Mutations in a nanobody against the fimbrin calponin-homology domain

The target was a calponin-homology domain of fimbrin, an actin-bundling protein, from Schizosaccharomyces pombe.

Target sequence: EEERREFIKHINSVLAGDPDVGSRVPINTETFEFFDQCKDGLILSKLINDSVPDTIDERVLNKQRNNKPLDNFKCIENNNVVINSAKAMGGISITNIGAGDILEGREHLILGLVWQIIRRGL

Starting nanobody (VHH): QVQLAESGGGLVQPGGSLRLSCSASGGIDGFQLTGWYRQAPGKQRELVASIYTGYRVLTNYADSVKGRFTISRDNVEKRVYLEMNNLKPEDTAVYYCNAFRGTDTYWGQGTQVTVSS

Folding the sequences together gives this model.
Amino acid sequence: EEERREFIKHINSVLAGDPDVGSRVPINTETFEFFDQCKDGLILSKLINDSVPDTIDERVLNKQRNNKPLDNFKCIENNNVVINSAKAMGGISITNIGAGDILEGREHLILGLVWQIIRRGL
Amino acid sequence: QVQLAESGGGLVQPGGSLRLSCSASGGIDGFQLTGWYRQAPGKQRELVASIYTGYRVLTNYADSVKGRFTISRDNVEKRVYLEMNNLKPEDTAVYYCNAFRGTDTYWGQGTQVTVSS
């Protein structure tokens, strides 16, 4: 619970002003909206690139236009990029979370991944 | 190689109904995310509906078809269905079944749906 708030505060700080997701920050730290925000894979992709610059070529990501949320196919494509990139980073154990878990908003799995990404960047 | 096969397209009057079906060689039950795209002449392919079946079942619909179209998955028949009701001329398009597994995307050949009086 406190770890969730701490992670969201970190994400809000590092993604402020981002051209693709900056309008979605700050994410409310007192609700569970963070997990809905993660579904399209863009928040997590940007977090990976903040922790280890240039890990993900952002041109391969499906990006939201201002008026439309991404459909589930585009979301899962982005989430596969997240999972595959995290596996390639080293120092991250991707043993029990897949792209579908991110799409489903599975809270404990997403938090575990977020923690590992943040730690890798320290 | 996985092959997707669509059926159920045809010509129908405005206000009518059609049911599209999609199957996969080797079975559709190995795909967590399946759905339907459509493409009208001169337009880009657009999502119509998708169904994700993992720990939860999640559906997704284009705004233009909400309330009129229903996507479903039949685990006994091993098919994905698109029930299309109250069809309009703007629904005229080639409809493609689409499935996603791992990092791979698979497409059917398409089935024509034509809504005209």

The site on the target ran across the helical residues Asn72, Phe73, Ile76, Glu77 and Asn80 and a second helical stretch bearing Gly100, Asp101, Leu103 and Glu104. Around them lay the helical Lys39 and the loop residues Lys68, Asp71 and Arg106. Both chains are numbered sequentially, not by an antibody scheme. Nothing was measured in a lab: every structure and every effect described here came from a computed prediction.

1. Tryptophan in place of the binder's Leu33, in CDR1, underperformed the starting design by a wide margin in silico. The leucine had rested against the target's Asn72, Phe73 and Ile76, whereas the variant could not be placed on the target with confidence. The bulky indole was probably too large for that space.

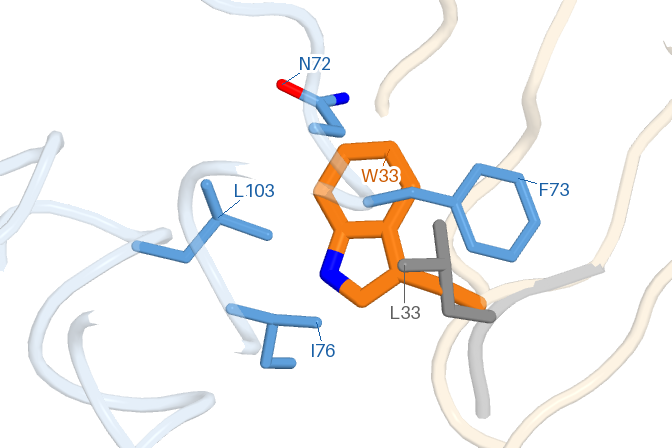
Tryptophan in place of Leu33, overlaid on the earlier pose near Asn72, Phe73, Ile76 and Leu103, with the old side chain gray, the new one orange and target residues blue. In every panel, a dashed line is a polar contact in that particular model; the text counts only contacts that most of the models share.

2. Methionine in place of the binder's Leu33 was expected to hurt, relative to the starting design. No reliable pose emerged to show what became of the packing against the target's Asn72, Phe73 and Ile76. Methionine is hydrophobic and close to leucine in volume, so the loss suggested that a compact, branched shape mattered too.

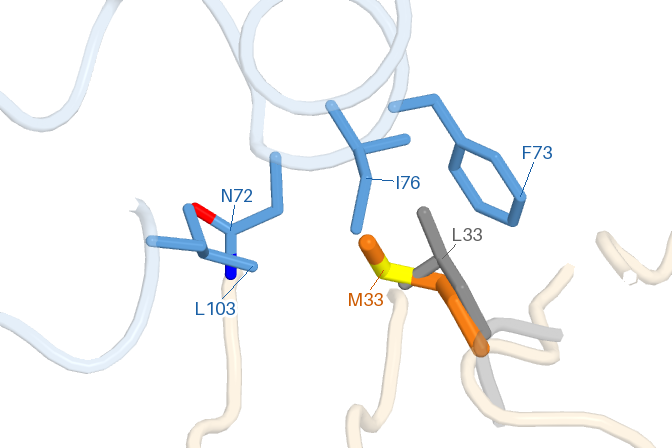
Methionine in place of Leu33, with the target's Asn72, Phe73, Ile76 and Leu103.

3. Threonine in place of the binder's Gly35, in CDR1, was expected to hurt badly, and the starting design remained the best so far. The glycine had only grazed the target's Phe73, and the variant's placement was uncertain. Having no side chain, glycine may have left room that the aromatic ring needed.

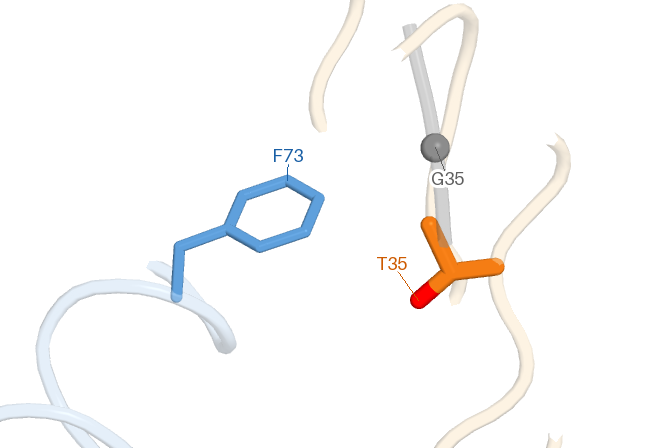
Threonine in place of Gly35, beside the target's Phe73.

4. Arginine in place of the binder's Tyr55 and isoleucine in place of its Leu58, both in CDR2, together outperformed the starting design in silico. Like the tyrosine, Arg55 made a backbone hydrogen bond to the target's Glu104 and lay against Arg106, though this now brought positive charges close together. Leu58 had packed against the target's Leu103 and Glu104; Ile58 kept Leu103 and hydrogen-bonded through its backbone to Asn72. The binder's Ser50 and Asn60 also gained hydrogen bonds to Asn72, while the backbone of its Arg56 lost one to Glu104. The richer bonding around Asn72 may have explained the gain, but neither mutation was tested alone. Both were carried forward in the best design so far.

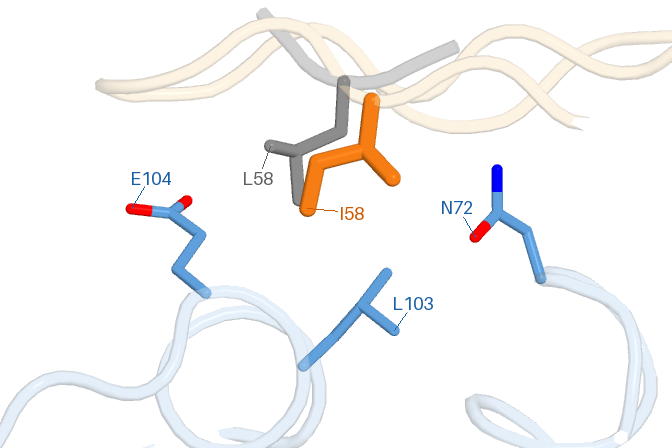
Isoleucine in place of Leu58, with the target's Asn72, Leu103 and Glu104.

5. With asparagine in place of the binder's Leu33, the design heavily underperformed the best so far in silico. It had no dependable pose. Asparagine resembles leucine in outline, but its polar amide was presumably a poor partner for the target's Phe73 and Ile76, which the leucine had covered along with Asn72.

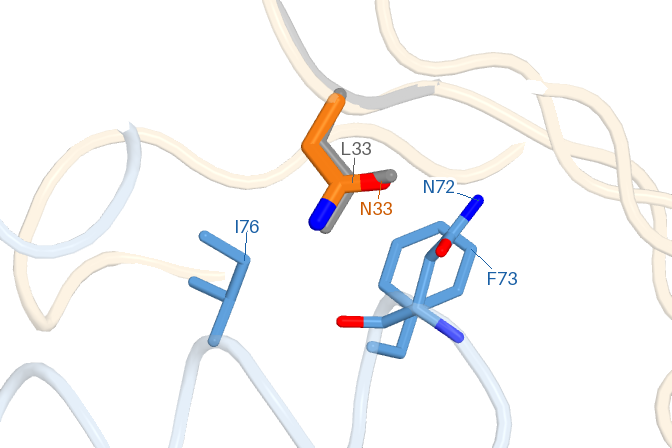
Asparagine in place of Leu33, overlaid on the earlier pose near the target's Asn72, Phe73 and Ile76.

6. Arginine in place of the binder's Tyr52, in CDR2, was expected to hurt severely. The tyrosine had packed against the target's Gly100, Leu103 and Glu104, hydrogen-bonding to Glu104 and to the backbone of Gly100. A positive charge might seem suited to the nearby glutamate, yet the variant found no convincing position. A flexible chain probably could not replace the flat ring and its precisely held hydroxyl.

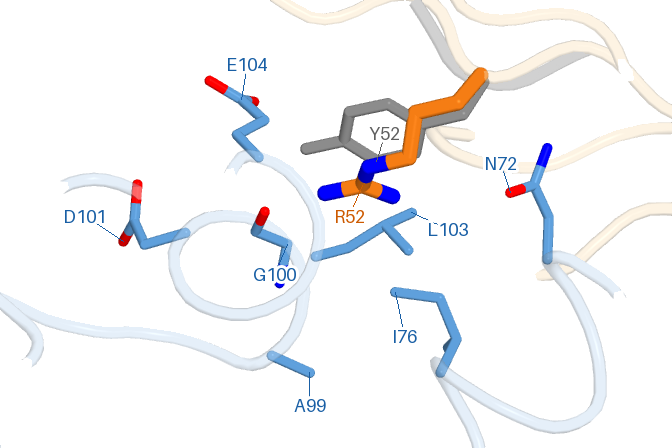
Arginine in place of Tyr52, overlaid on the earlier pose among target residues including Gly100, Asp101, Leu103 and Glu104.

7. Leucine in place of the binder's Tyr52 also underperformed sharply in silico. Its pose was too uncertain to interpret. Leucine is hydrophobic but shorter, and its side chain cannot hydrogen-bond to the target's Gly100 or Glu104. Together with the arginine result, this suggested that the position needed both aromatic packing and a polar tip.

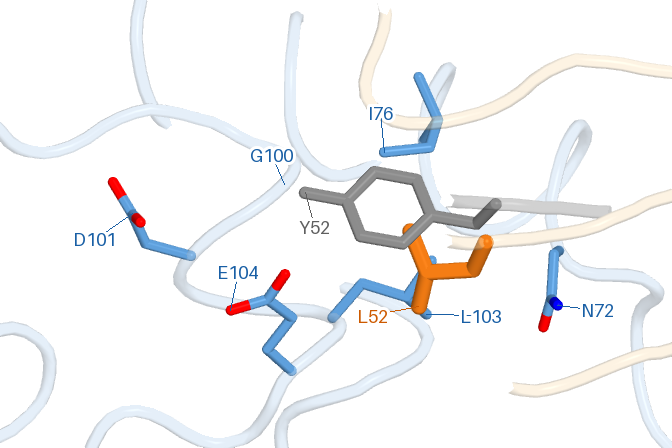
Leucine in place of Tyr52, among target residues including Gly100, Leu103 and Glu104.

8. Lysine in place of the binder's Gly54, in CDR2, was expected to hurt. Both residues made only glancing contact with the target's Glu104, so the added charge brought no salt bridge. Meanwhile, the binder's neighboring Arg55 lost its backbone hydrogen bond to Glu104. Glycine may have allowed a loop conformation that supported this bond.

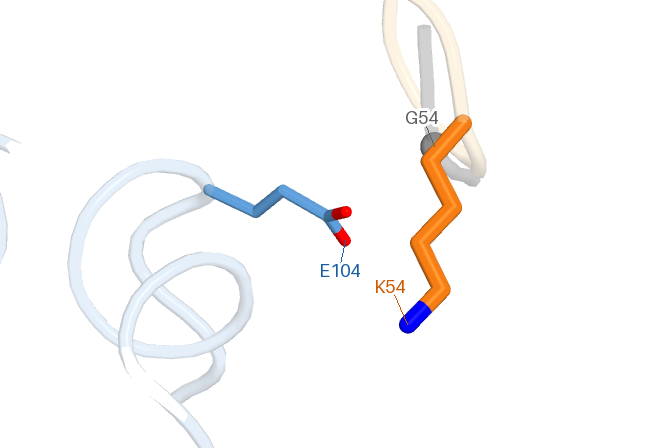
Lysine in place of Gly54, near the target's Glu104.

9. Threonine in place of the binder's Asp104, in CDR3, outperformed the best design so far in silico. Neither residue touched the target consistently, so the contacts did not explain the gain. Removing a negative charge or altering the loop's shape could have acted indirectly. Thr104 was carried forward alongside Arg55 and Ile58.

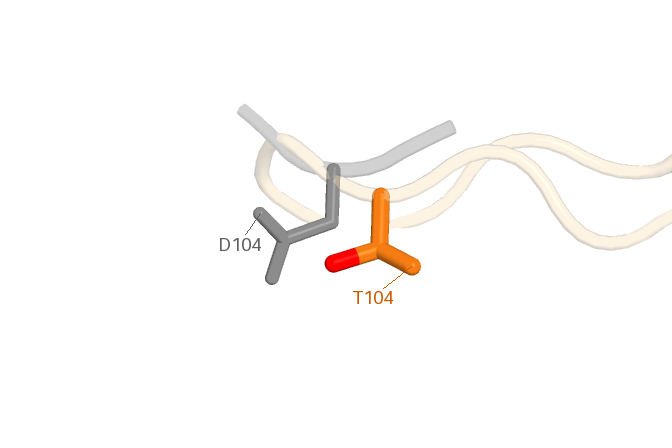
Threonine in place of the binder's Asp104, with no target residue close enough to be drawn.

10. For aspartate in place of the binder's Gly35, the design was expected to suffer greatly. The glycine's faint contact with the target's Phe73 gave way to an unresolved placement. As with threonine, crowding was a plausible cause, here perhaps compounded by burying a charge beside a hydrophobic ring.

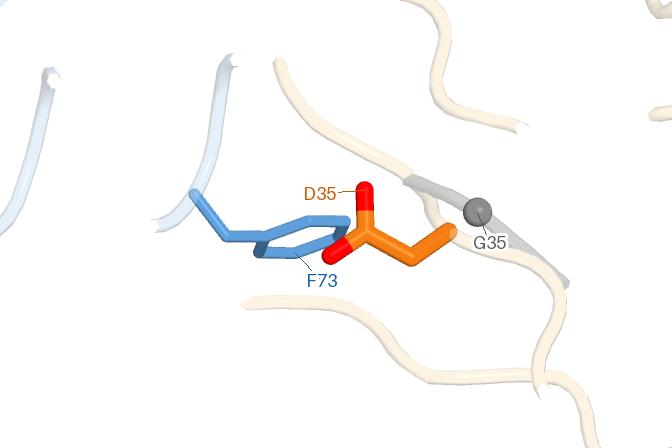
Aspartate in place of Gly35, overlaid on the earlier pose beside the target's Phe73.

11. Tyrosine in place of the binder's Arg56, in CDR2, underperformed the best design so far in silico. The arginine had hydrogen-bonded to the backbone of the target's Glu104, despite lying near the positively charged Lys39. The tyrosine merely brushed Glu104. Losing the hydrogen bond apparently cost more than any relief from charge repulsion.

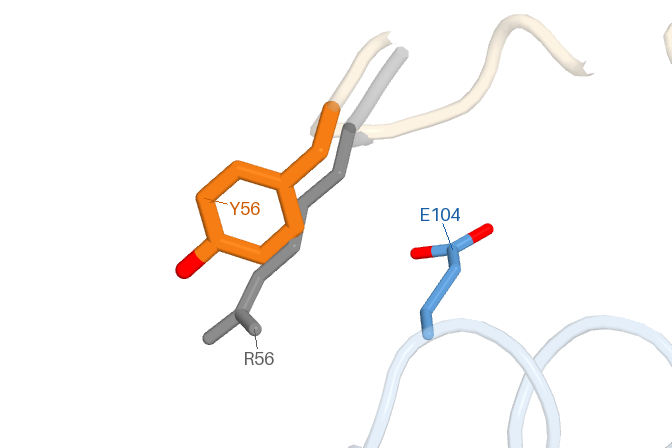
Tyrosine in place of Arg56, near the target's Glu104.

12. Tryptophan in place of the binder's Leu33, now in the design carrying Arg55, Ile58 and Thr104, was expected to hurt greatly. Once more, no trustworthy pose replaced the leucine's packing against the target's Asn72, Phe73 and Ile76. The mutations elsewhere had apparently made no room for the larger side chain.

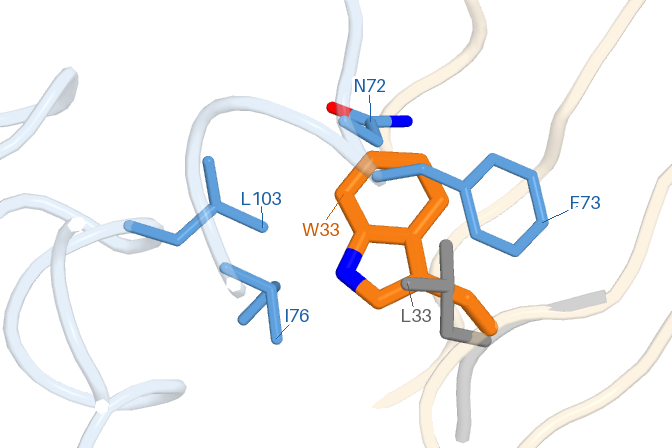
Tryptophan in place of Leu33, overlaid on the earlier pose near the target's Asn72, Phe73, Ile76 and Leu103.

13. Glycine in place of the binder's Ser50, in CDR2, underperformed by a large margin in silico. The serine had hydrogen-bonded to the target's Asn72 and sat against Phe73, and without it the complex could not be modelled confidently. Small as it was, this side chain seemed to matter both for its hydroxyl and for the space it filled.

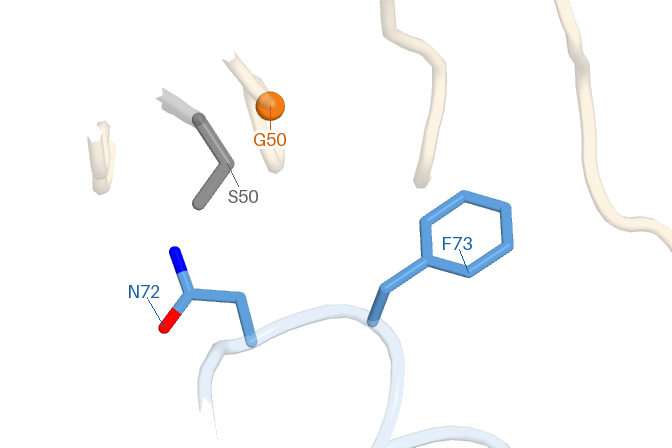
Glycine in place of Ser50, with the target's Asn72 and Phe73.

14. Phenylalanine in place of the binder's Leu33, combined with glutamate in place of its Tyr52, was expected to hurt severely. The original residues had spanned the site, from the target's Asn72, Phe73 and Ile76 to Gly100, Leu103 and Glu104, and the variant lacked a credible pose. Phenylalanine may have crowded the first patch, and glutamate may have been repelled by Glu104, but their effects could not be separated.

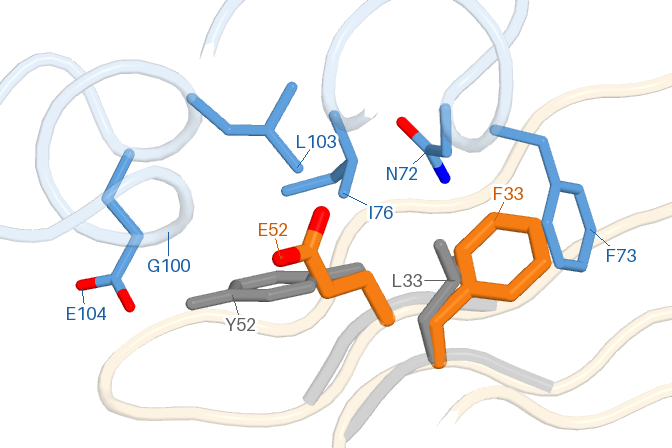
Phenylalanine in place of Leu33 and glutamate in place of Tyr52, overlaid on the earlier pose near the target's Asn72, Phe73, Ile76, Gly100, Leu103 and Glu104.

15. Methionine in place of the binder's Phe100, in CDR3, was expected to help. It packed against the target's Phe73 and Ile76, as the phenylalanine had, and the binder's Thr103 regained a contact with Asn80 seen in the starting design. The flexible side chain may have preserved the hydrophobic cover while letting the loop settle closer. Met100 was carried forward in the best design so far.

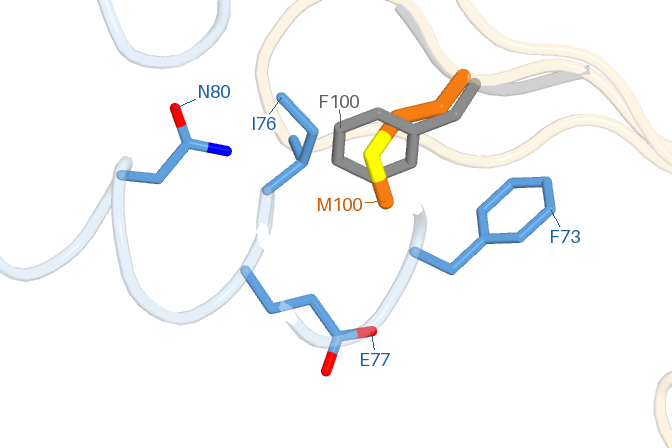
Methionine in place of Phe100, with the target's Phe73, Ile76, Glu77 and Asn80.

16. Isoleucine in place of the binder's Leu33 underperformed the best design so far in silico. It still met the target's Asn72 and Phe73 but no longer Ile76. The binder's Tyr52 picked up packing against Ile76, and its Ile58 against Glu104, but Ser50, Asn60 and the backbone of Ile58 lost hydrogen bonds to Asn72. Moving the branch nearer the backbone seemed enough to shift the interface and disrupt that network.

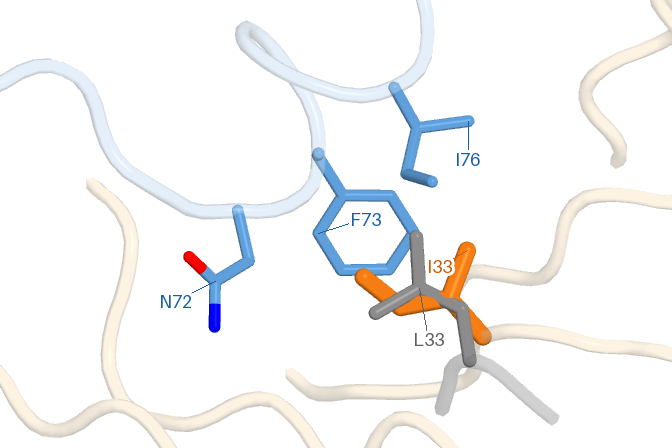
Isoleucine in place of Leu33, with the target's Asn72, Phe73 and Ile76.

The best design overall was design 15, which carried Arg55, Ile58, Met100 and Thr104. It far outperformed the starting nanobody in silico, although its predicted interface was only moderately confident.

Final sequence: QVQLAESGGGLVQPGGSLRLSCSASGGIDGFQLTGWYRQAPGKQRELVASIYTGRRVITNYADSVKGRFTISRDNVEKRVYLEMNNLKPEDTAVYYCNAMRGTTTYWGQGTQVTVSS

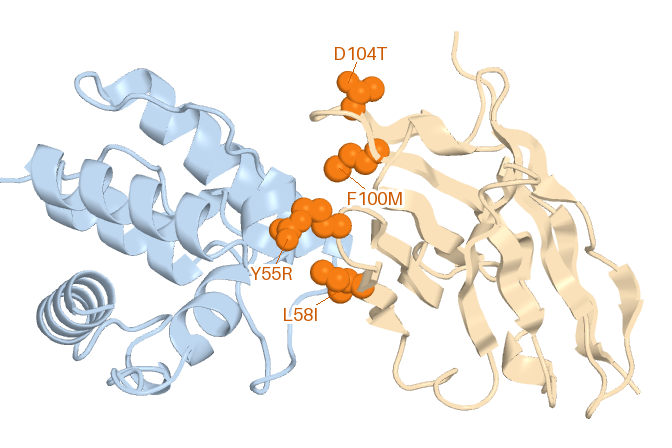
The whole final complex, with the target pale blue, the binder pale orange and the side chains that differ from the start shown as orange spheres.

The predictions favored a close hydrophobic fit around the target's Phe73 and Ile76. On the binder, that meant leucine at 33, methionine over phenylalanine at 100, and glycine at 35. Framework residues Tyr37 and Leu47 also lined Phe73, but were never varied. The target's Asn72 was best served by hydrogen bonds from the binder's Ser50, Asn60 and Ile58 backbone.

Toward the target's Gly100, Leu103 and Glu104, the predictions favored the ring and hydroxyl of the binder's Tyr52, a flexible Gly54 and a hydrogen-bonding Arg56. Arg55 and Ile58 were supported only as a pair, and Thr104 was preferred to aspartate for no visible reason. At the edges of the final model, the binder's Gly102 and Thr103 met the target's Asn80, and its Asp63 formed a salt bridge with Lys68.

The changes the predictions warned against were a larger, polar or differently shaped residue at binder position 33, added bulk at 35, and removal of the hydrogen-bonding groups at 50, 52 or 56. Placing a new positive charge near the target's Glu104, at binder position 52 or 54, was also expected to hurt.